# Designing a minibinder against a death-on-curing family toxin

A phenylalanine on a target helix sits at the heart of this site, with further hydrophobic side chains on one side and a loop rich in acidic residues nearby. The target is a type II toxin-antitoxin system death-on-curing family toxin from a Gammaproteobacteria bacterium.

Target sequence: MVPHFLSLEFVLDQHQIMIEKYGGSHGIRDMNGLESALNMPSASFDGQFLHTDLYAMAAAYLFHLVRNHPFVDGNKRIGTFAALAFLDINGIEIITEPDELADFVLSVIIDKLDKEKIADYLQSQTNTFNKSR

Starting binder sequence: MITITFTVEDDGRRLTYTPTLEDDEASFRITDPGGNEAYVYVSRTSDGYYLATFYVPDTVVPFLVRDADEFAERLPRQTLRVRRSLRRRARRRR

Co-folded model of the target and the binder:
């Protein structure tokens, strides 16, 4: 099954709403960094995805949006949003409660977690027994 | 116009929510006794999903559904998830 990846337009729309709800400054600081971050989850070599499962792809969304810092504000939130939205549209529900998820995302930044650790965390926080799809 | 009524049982209490979807969007609030709240915004995406986003003080949590049945199934569970987080946030500040 080919994963359903997030479009640039979708992420831009959701970032705009996010700034409206949480406050902060609108704007893209680094368009190339944004496009790079959004292309990484589907990056492929020799017809094979570099990120080998949905959790690795979701981790790539979070990691690269946070690290590339492409927006003026809201990079942490949009990175979290993108990872979760990607998993959800592909049939994976994260059960982590919002405050615990926020704590983890902060540790990604502070402790400079790599994508494998992020993917392992996300995988540990799903309830695959509750999904039949 | 579509109204979705759902009930959650949280901390021994039954709570009812009745968001109304008008022009492909809806919003409602989830509050706790400590004064914390989350905003829920529902809209239809260009891809034909309904996107529900929970704007929680700590972070943002989305989920996407294709129809009202899936929305009705998942919304109560997600609302409870957010309510537990708000309750924990209130305890941390005490």
């Amino acid at each position: 099954m080919v994963p359903h990846f997030l479009s640039l337009e979708f992420v831009l729309d959701q970032h705009q709403i996010m700034i409206e709800k949480y406050g902060g400054s609108h704007g893209i600081r680094d368009m190339n960094g944004l496009e790079s971050a959004l292309n990484m989850p589907s990056a492929s070599f020799d017809g094979q995805f570099l990120h080998t499962d949905l959790y690795a792809m979701a981790a790539a969304y979070l990691f690269h949006l946070v690290r590339n810092h492409p927006f003026v504000d809201g990079n942490k939130r949009i990175g979290t949003f993108a990872a979760l939205a990607f998993l959800d549209i592909n049939g994976i529900e994260i059960i982590t409660e919002p405050d615990e998820l926020a704590d983890f995302v902060l540790s990604v930044i502070i402790d400079k977690l790599d994508k494998e650790k992020i993917a392992d965390y996300l995988q540990s926080q799903t309830n695959t027994f509750n999904k039949s799809r | 116009m579509i109204t979705i009524t759902f009930t959650v049982e949280d901390d021994g209490r039954r709570l009812t929510y009745t968001p109304t979807l008008e022009d492909d969007e809806a919003s409602f609030r989830i509050t706790d006794p400590g004064g914390n709240e989350a905003y829920v915004y529902v809209s239809r995406t260009s891809d034909g999903y309904y996107l529900a986003t929970f704007y929680v003080p700590d972070t943002v949590v989305p989920f996407l559904v294709r129809d009202a049945d899936e929305f009705a199934e998942r919304l109560p569970r997600q609302t409870l998830r957010v309510r537990r987080s708000l309750r924990r946030r209130a305890r941390r500040r005490r």

The 94-residue binder lays strands 6 and 7 against the target's Phe81 and its neighbours, while the binder's helix faces the acidic loop. All structures and outcomes here come from computational predictions assessed at the interface, not from measurements. Every substitution is in the binder, and each mutant is built on the running best.

## Serine 27 to threonine, leucine 64 to phenylalanine, proline 76 to alanine

The binder's Leu64, on strand 7, packs against the target's Ala85 and Ile89, while the other two positions make no lasting contact. With these substitutions, the starting design is predicted to be outperformed, and all are carried forward. Phe64 keeps those contacts and a backbone hydrogen bond to the target's Asp88, and reaches its Phe10. The larger ring plausibly covers this hydrophobic patch better, though its contribution is not isolated.

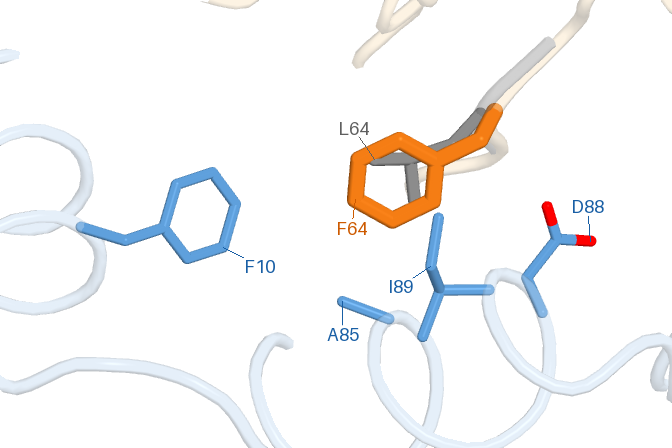
Leucine 64 to phenylalanine beside the target's Phe10, Ala85, Asp88 and Ile89, with the old side chain gray, the new one orange and target residues blue. Throughout, dashed lines are the polar contacts of just the one model drawn; the text follows the consensus of the predictions, so the two can differ.

## Threonine 59 to valine, phenylalanine 64 to lysine, serine 85 to glycine, arginine 88 to isoleucine

The binder's Thr59 rests on the target's Pro98 and Ala102, Phe64 covers the hydrophobic patch, and Ser85 and Arg88 bond to the target's Asp99. This mutant is expected to bind far less tightly than the running best. No reliable pose emerges, perhaps because charge lands on a greasy surface while polar bonds disappear.

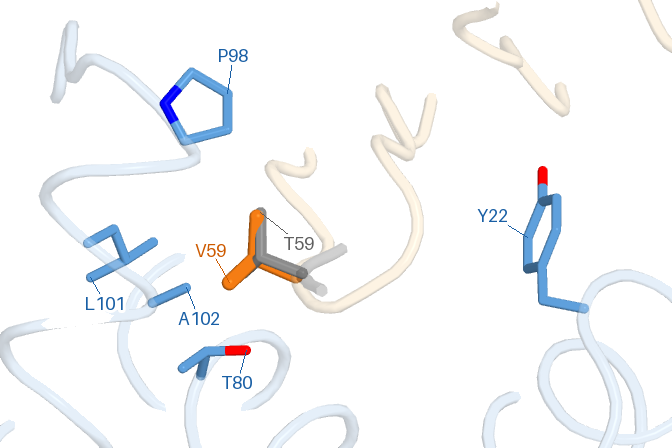
Threonine 59 to valine, with the target's Tyr22, Pro98 and Ala102.

## Aspartate 58 to phenylalanine, phenylalanine 63 to tyrosine, phenylalanine 64 to tyrosine

The binder's Asp58 and Phe63 only graze the target, beside the well-packed Phe64. In the prediction, these substitutions make binding much worse. Phe58 gains packing around the target's Pro98, while Tyr64 keeps the target's Phe10 but loses Ala85. The hydroxyl may suit this patch poorly, but the contacts hardly explain so large a drop.

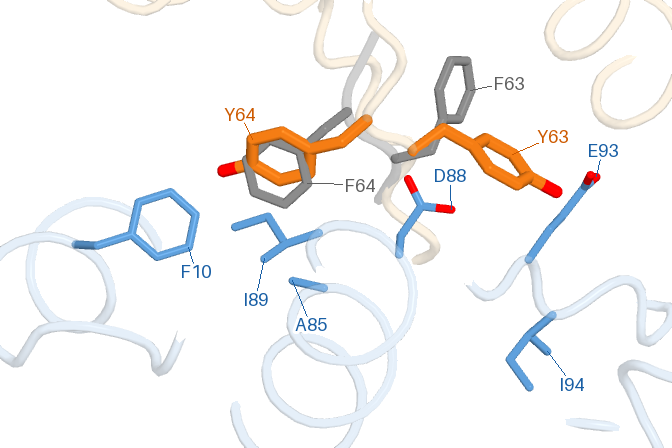
Phenylalanines 63 and 64 to tyrosine, with the target's Phe10, Ala85, Asp88 and Glu93.

## Leucine 51 to valine, tyrosine 55 to threonine, valine 61 to alanine, arginine 88 to histidine

The binder's Leu51 touches the target's Phe10 and Phe81, Tyr55 its Lys21 and Tyr22, Val61 its Leu84 and Pro98, and Arg88 its acidic loop. The running best is predicted to remain much the better binder. The mutant finds no convincing placement, probably because every replacement shortens a contacting side chain.

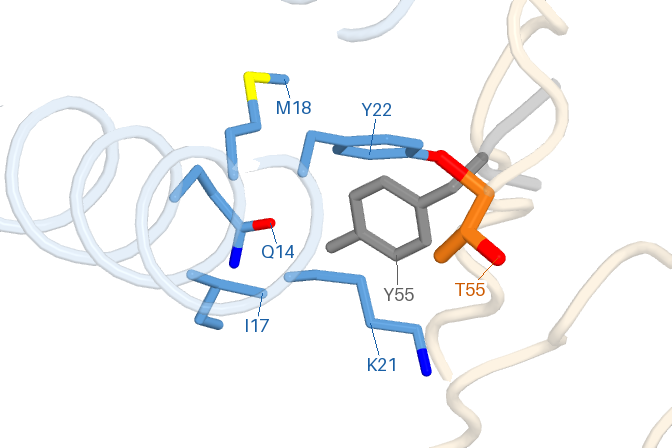
Tyrosine 55 to threonine, with the target's Met18, Lys21 and Tyr22.

## Valine 56 to threonine, phenylalanine 63 to glycine, phenylalanine 64 to histidine, arginine 84 to asparagine

The binder's Val56 touches the target's Pro98, Phe63 and Phe64 lie by its Asp88, and Arg84 pairs with its Glu97. Following these substitutions, modelled binding is far weaker. Thr56 keeps valine's contacts, but His64 loses the target's Phe10 and Ala85, and Asn84 trades a salt bridge for a hydrogen bond. Glycine may also destabilize the strand.

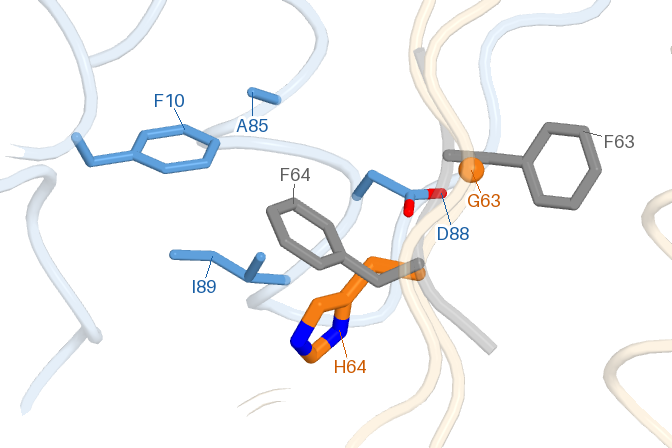
Phenylalanine 64 to histidine and phenylalanine 63 to glycine, with the target's Phe10, Ala85 and Ile89.

## Tyrosine 49 to methionine, arginine 74 to lysine, arginine 77 to glutamine, glutamine 78 to leucine

The binder's Tyr49 touches the target's Ile89, Arg74 and Arg77 both pair with its Glu93, and Gln78 brushes its Pro98. These changes make predicted binding worse. Met49 retains its contact and Lys74 keeps a salt bridge to the target's Asp88, but neither Lys74 nor Gln77 pairs with Glu93, the likely cost.

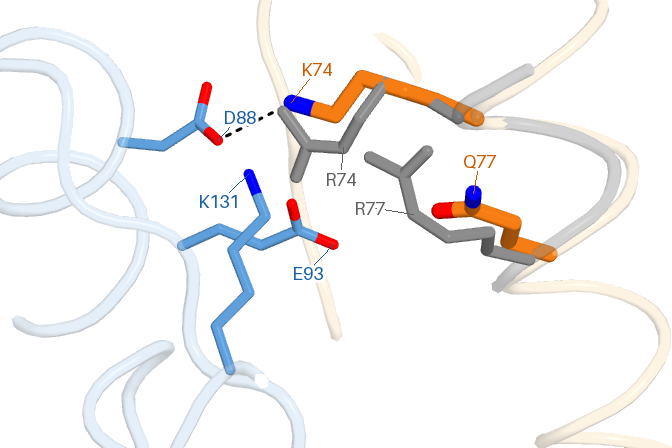
Arginine 74 to lysine and arginine 77 to glutamine, with the target's Asp88 and Glu93.

## Tyrosine 55 to glutamate, proline 62 to phenylalanine, arginine 77 to glutamine, arginine 88 to lysine

The binder's Pro62 nestles against the target's Phe81, Leu84 and Ala85, with Tyr55 on its Tyr22 and both arginines on the acidic loop. The running best is expected to beat this mutant by a wide margin. The pose is uncertain, and a bulky ring may not fit proline's space.

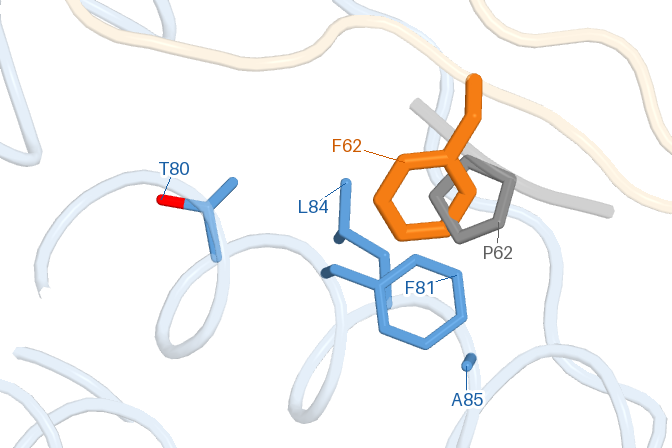
Proline 62 to phenylalanine, with the target's Phe81, Leu84 and Ala85.

## Tyrosine 49 to proline, tyrosine 55 to arginine, arginine 77 to lysine, arginine 88 to tyrosine

The binder's tyrosines pack on the target's Ile89, Lys21 and Tyr22, and its arginines form salt bridges to the loop. After these substitutions, binding is predicted to be far less tight. No pose is trustworthy. Proline could disrupt strand 6, and Arg55 could repel the target's Lys21.

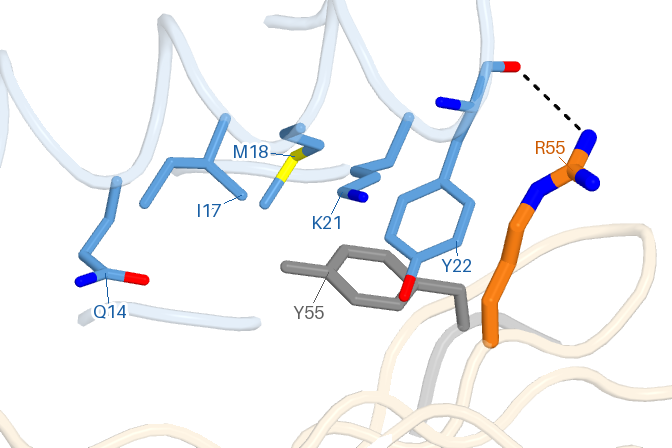
Tyrosine 55 to arginine, with the target's Met18, Lys21 and Tyr22.

## Leucine 51 to alanine, arginine 88 to phenylalanine, arginine 92 to alanine

The binder's Leu51 contacts the target's Phe10 and Phe81, Arg88 bridges its Glu97 and Asp99, and Arg92 skims its Asp99 and Asp103. The changes leave a poorer predicted binder. Both alanines lose touch and Phe88 only grazes the target's Asp99, so lost packing and lost charge pairing probably share the blame.

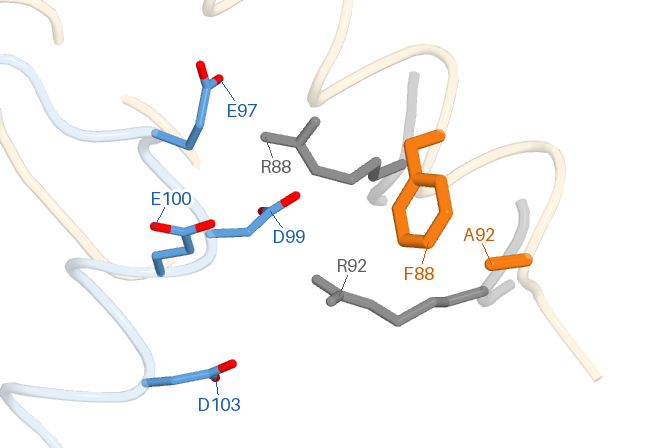
Arginine 88 to phenylalanine and arginine 92 to alanine, with the target's Glu97, Asp99 and Asp103.

## Tyrosine 49 to histidine, arginine 74 to phenylalanine, arginine 81 to lysine, serine 85 to aspartate

The binder's Tyr49 touches the target's Ile89, Arg74 and Arg81 pair with its Glu93, and Ser85 hydrogen-bonds to its Asp99. The running best stays far ahead in predicted binding. The mutant has no dependable pose, possibly because it removes positive charge and adds negative charge opposite an acidic surface.

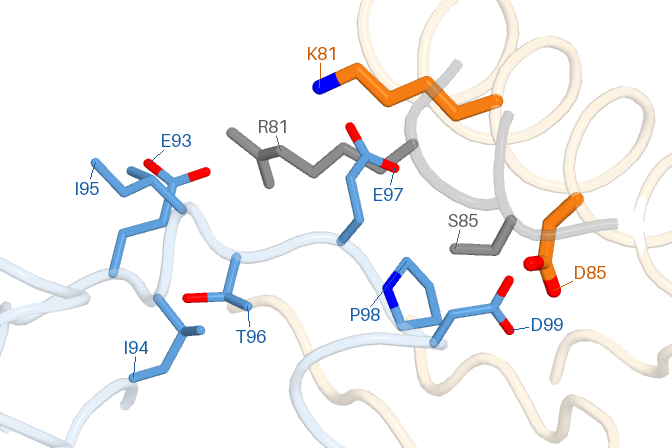
Arginine 81 to lysine and serine 85 to aspartate, with the target's Glu93, Glu97 and Asp99.

## Proline 62 to arginine, phenylalanine 63 to tyrosine, arginine 81 to glutamine

The binder's Pro62 sits on the target's Phe81, Phe63 grazes its Asp88, and Arg81 pairs with its Glu93. This mutant is expected to bind much more weakly. Its placement is unresolved, but a long, charged residue seems ill suited to proline's hydrophobic seat, and glutamine cannot form the salt bridge.

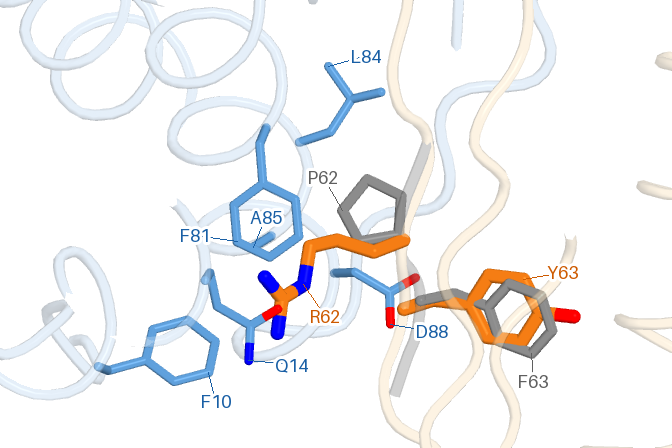
Proline 62 to arginine and phenylalanine 63 to tyrosine, laid onto the earlier design's pose near the target's Phe81, Leu84 and Asp88.

## Leucine 51 to isoleucine, aspartate 58 to glutamine, arginine 66 to methionine, arginine 74 to histidine

The binder's Leu51 spans the target's Phe10 and Phe81, Arg74 bridges its Asp88 and Glu93, and the loop residues Asp58 and Arg66 make glancing contacts. These substitutions make computed binding much worse. Ile51 loses the target's Phe81 and His74 forms neither salt bridge, suggesting that both shape and charge matter.

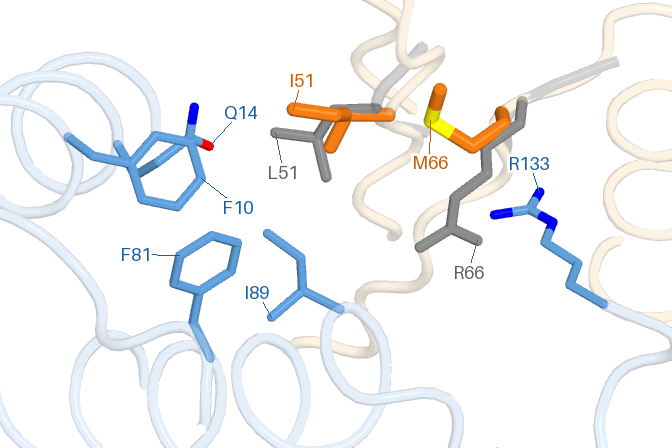
Leucine 51 to isoleucine and arginine 66 to methionine, with the target's Phe10, Phe81 and Ile89.

## Tyrosine 39 to methionine, tyrosine 49 to isoleucine, arginine 84 to leucine, serine 85 to glycine

The binder's Tyr39 and Tyr49 touch the target's Lys21 and Ile89, while Arg84 and Ser85 bond to its Glu97 and Asp99. The running best is predicted to remain the better binder. Met39 keeps its contact, but the other replacements only brush the target. The missing polar bonds probably contribute.

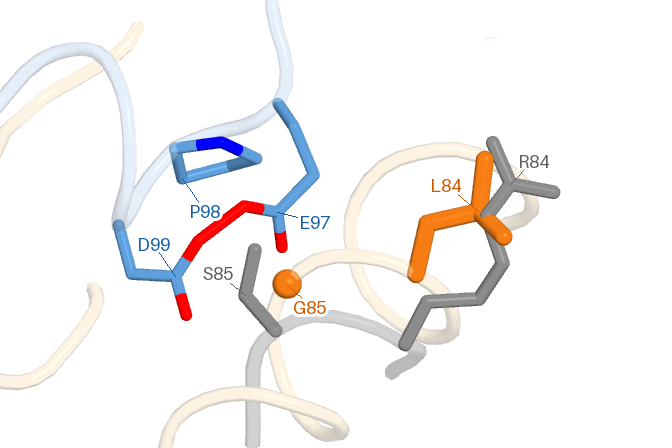
Serine 85 to glycine and arginine 84 to leucine, with the target's Glu97, Pro98 and Asp99.

## Valine 56 to threonine, proline 62 to alanine, phenylalanine 64 to leucine

The binder's Val56 touches the target's Pro98, while Pro62 and Phe64 cover the surface from its Phe81 to Ile89. Following these changes, modelled binding is less tight. Thr56 preserves its contacts, but Ala62 retains only the target's Phe81, and Leu64 loses its Phe10 and Asp88. Thinner hydrophobic coverage is the likely reason.

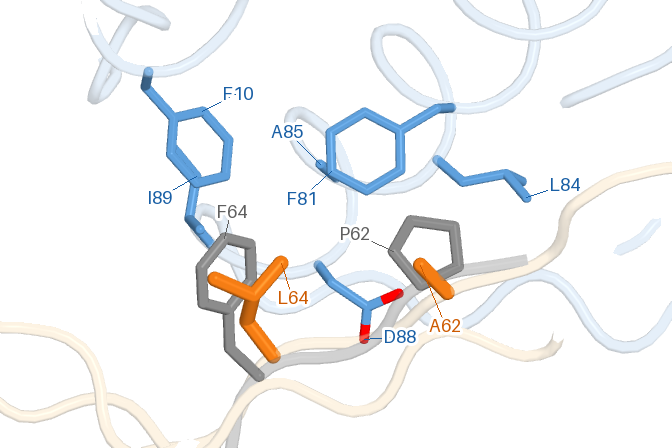
Phenylalanine 64 to leucine and proline 62 to alanine, with the target's Phe10, Phe81, Leu84 and Ala85.

## Leucine 51 to glutamine, valine 56 to isoleucine, valine 61 to phenylalanine, phenylalanine 64 to threonine

The binder's Leu51 and Phe64 share the target's Phe10, and both valines touch its Pro98. These substitutions yield a far poorer predicted binder. Ile56 and Phe61 still pack, but Gln51 loses contact and Thr64 keeps only its backbone bond. The polar replacements apparently leave the target's Phe10 uncovered.

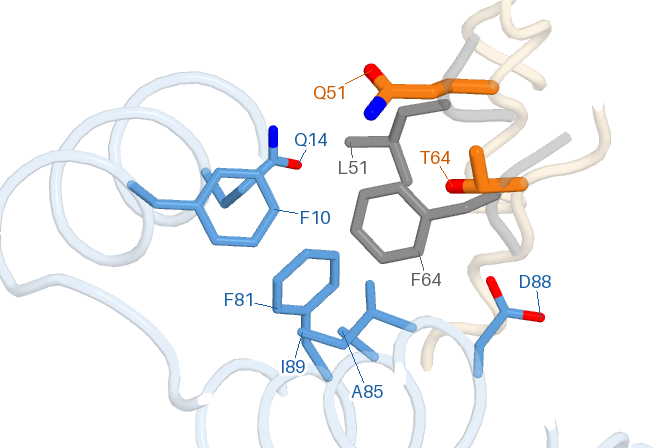
Phenylalanine 64 to threonine and leucine 51 to glutamine, with the target's Phe10, Phe81 and Ile89.

## Valine 8 to alanine, threonine 59 to leucine, valine 61 to isoleucine, phenylalanine 64 to valine

The binder's Val8 makes no steady contact, Thr59 and Val61 touch the target's Pro98, and Phe64 covers the hydrophobic patch. The running best is expected to bind far better. Leu59 finds new packing around the target's Leu101 but loses the backbone bond to its Tyr22. Ile61 loses the target's Leu84 and Val64 stops packing, losses that probably outweigh the gain.

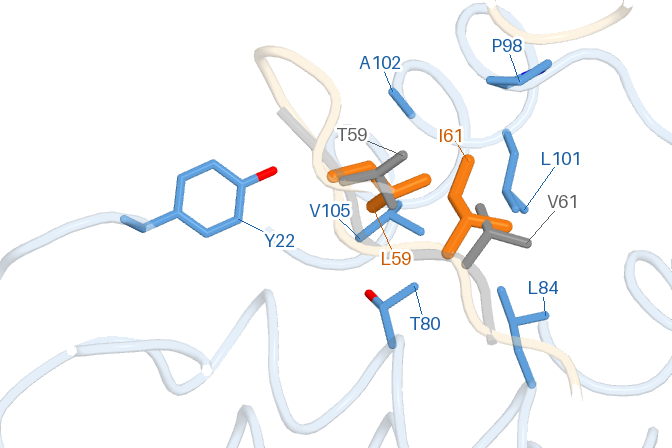
Threonine 59 to leucine and valine 61 to isoleucine, with the target's Leu84, Pro98, Leu101 and Ala102.

## Tyrosine 55 to phenylalanine, arginine 88 to aspartate, arginine 92 to asparagine

The binder's Tyr55 rests on the target's Lys21 and Tyr22, Arg88 bridges its Glu97 and Asp99, and Arg92 is marginal. This mutant is predicted to bind less tightly. Phe55 adds the target's Ile17 and Met18, but both helix positions lose contact. Charge reversal opposite the acidic loop is the likelier culprit.

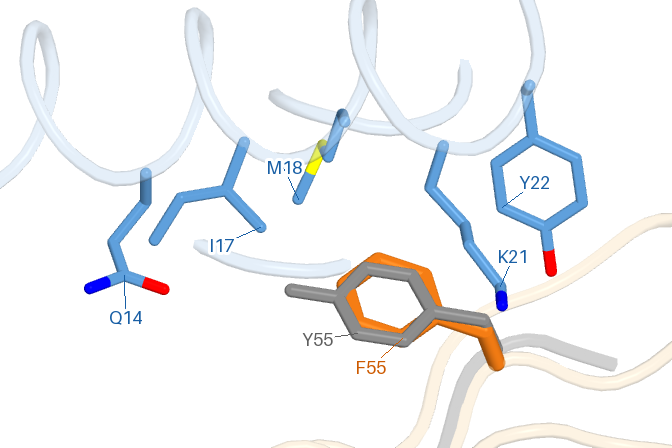
Tyrosine 55 to phenylalanine, with the target's Ile17, Met18, Lys21 and Tyr22.

## Aspartate 32 to methionine, asparagine 36 to leucine, tyrosine 39 to valine, tyrosine 41 to histidine

On strand 5, the binder's Tyr39 and Tyr41 touch the target's Lys21 and Ile17, while Asp32 and Asn36 make no steady contact. These substitutions improve predicted binding, and all are carried forward. His41 keeps its contact and Val39 largely withdraws. The binder's Thr27 now hydrogen-bonds to the target's Lys21, and the backbone of Val56 to the target's Arg77. The sheet may seat better, but similar contacts appear in poorer mutants, so the gain remains unexplained.

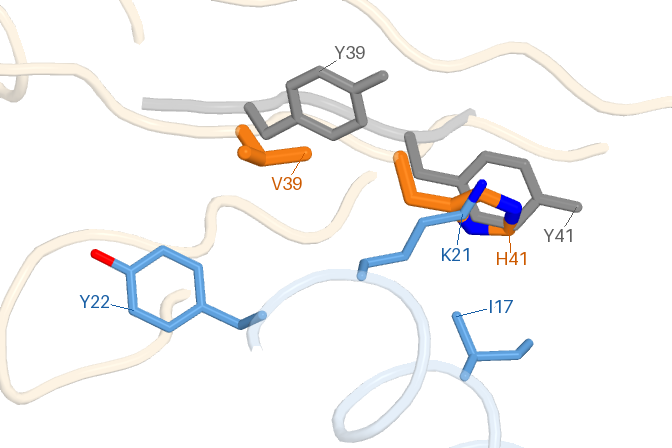
Tyrosine 41 to histidine and tyrosine 39 to valine, with the target's Ile17, Lys21 and Tyr22.

## Valine 39 to threonine, proline 57 to lysine, phenylalanine 64 to methionine, arginine 88 to leucine

The binder's Val39 and Pro57 touch the target lightly, Phe64 covers the hydrophobic patch, and Arg88 pairs with the acidic loop. The running best is predicted to remain the better binder. Lys57 makes a backbone bond to the target's Arg77, but Met64 loses its Ala85, and Thr39 and Leu88 lose contact. The missing salt bridges probably matter.

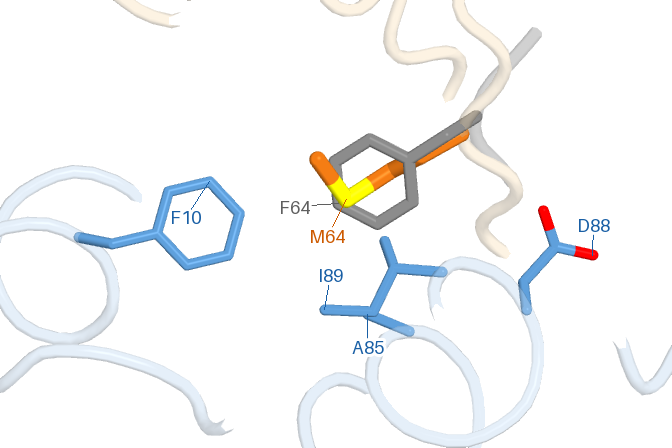
Phenylalanine 64 to methionine, with the target's Phe10, Ala85, Asp88 and Ile89.

## What the target wants from a binder

The overall best design carries Thr27, Met32, Leu36, Val39, His41, Phe64 and Ala76. It is predicted to bind far better than the start, with a confidently modelled interface.

Final binder sequence: MITITFTVEDDGRRLTYTPTLEDDEATFRITMPGGLEAVVHVSRTSDGYYLATFYVPDTVVPFFVRDADEFAERLARQTLRVRRSLRRRARRRR

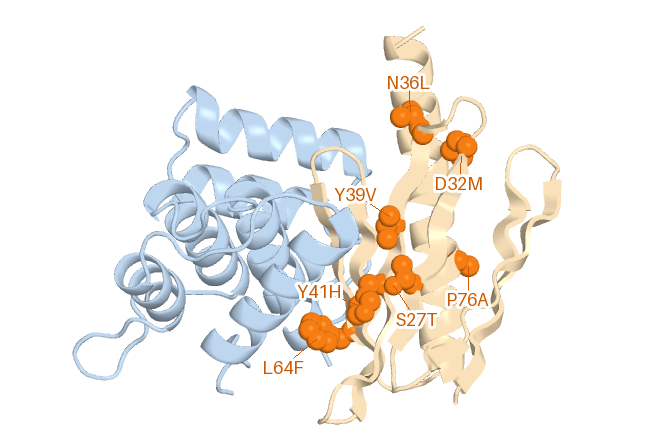
The final complex, with the target pale blue, the binder pale orange and side chains that differ from the start as orange spheres.

Because substitutions always come in groups, each position's preference is an inference. The predictions favor closely fitted hydrophobic residues on the binder's strands: Leu51 and Phe64 over the target's Phe10, a compact Pro62 against its Phe81, Leu84 and Ala85, and an aromatic ring at binder position 55 beside its Lys21 and Tyr22.

On the binder's helix, they favor arginines at 74, 77, 81, 84 and 88 to pair with the target's Asp88, Glu93, Glu97 and Asp99, with Ser85 hydrogen-bonding to that same Asp99. The edge at binder positions 39 and 41 accepts smaller residues. The predictions argue against shrinking the central hydrophobic side chains or making them polar, crowding binder position 62, and removing or reversing positive charge opposite the acidic loop.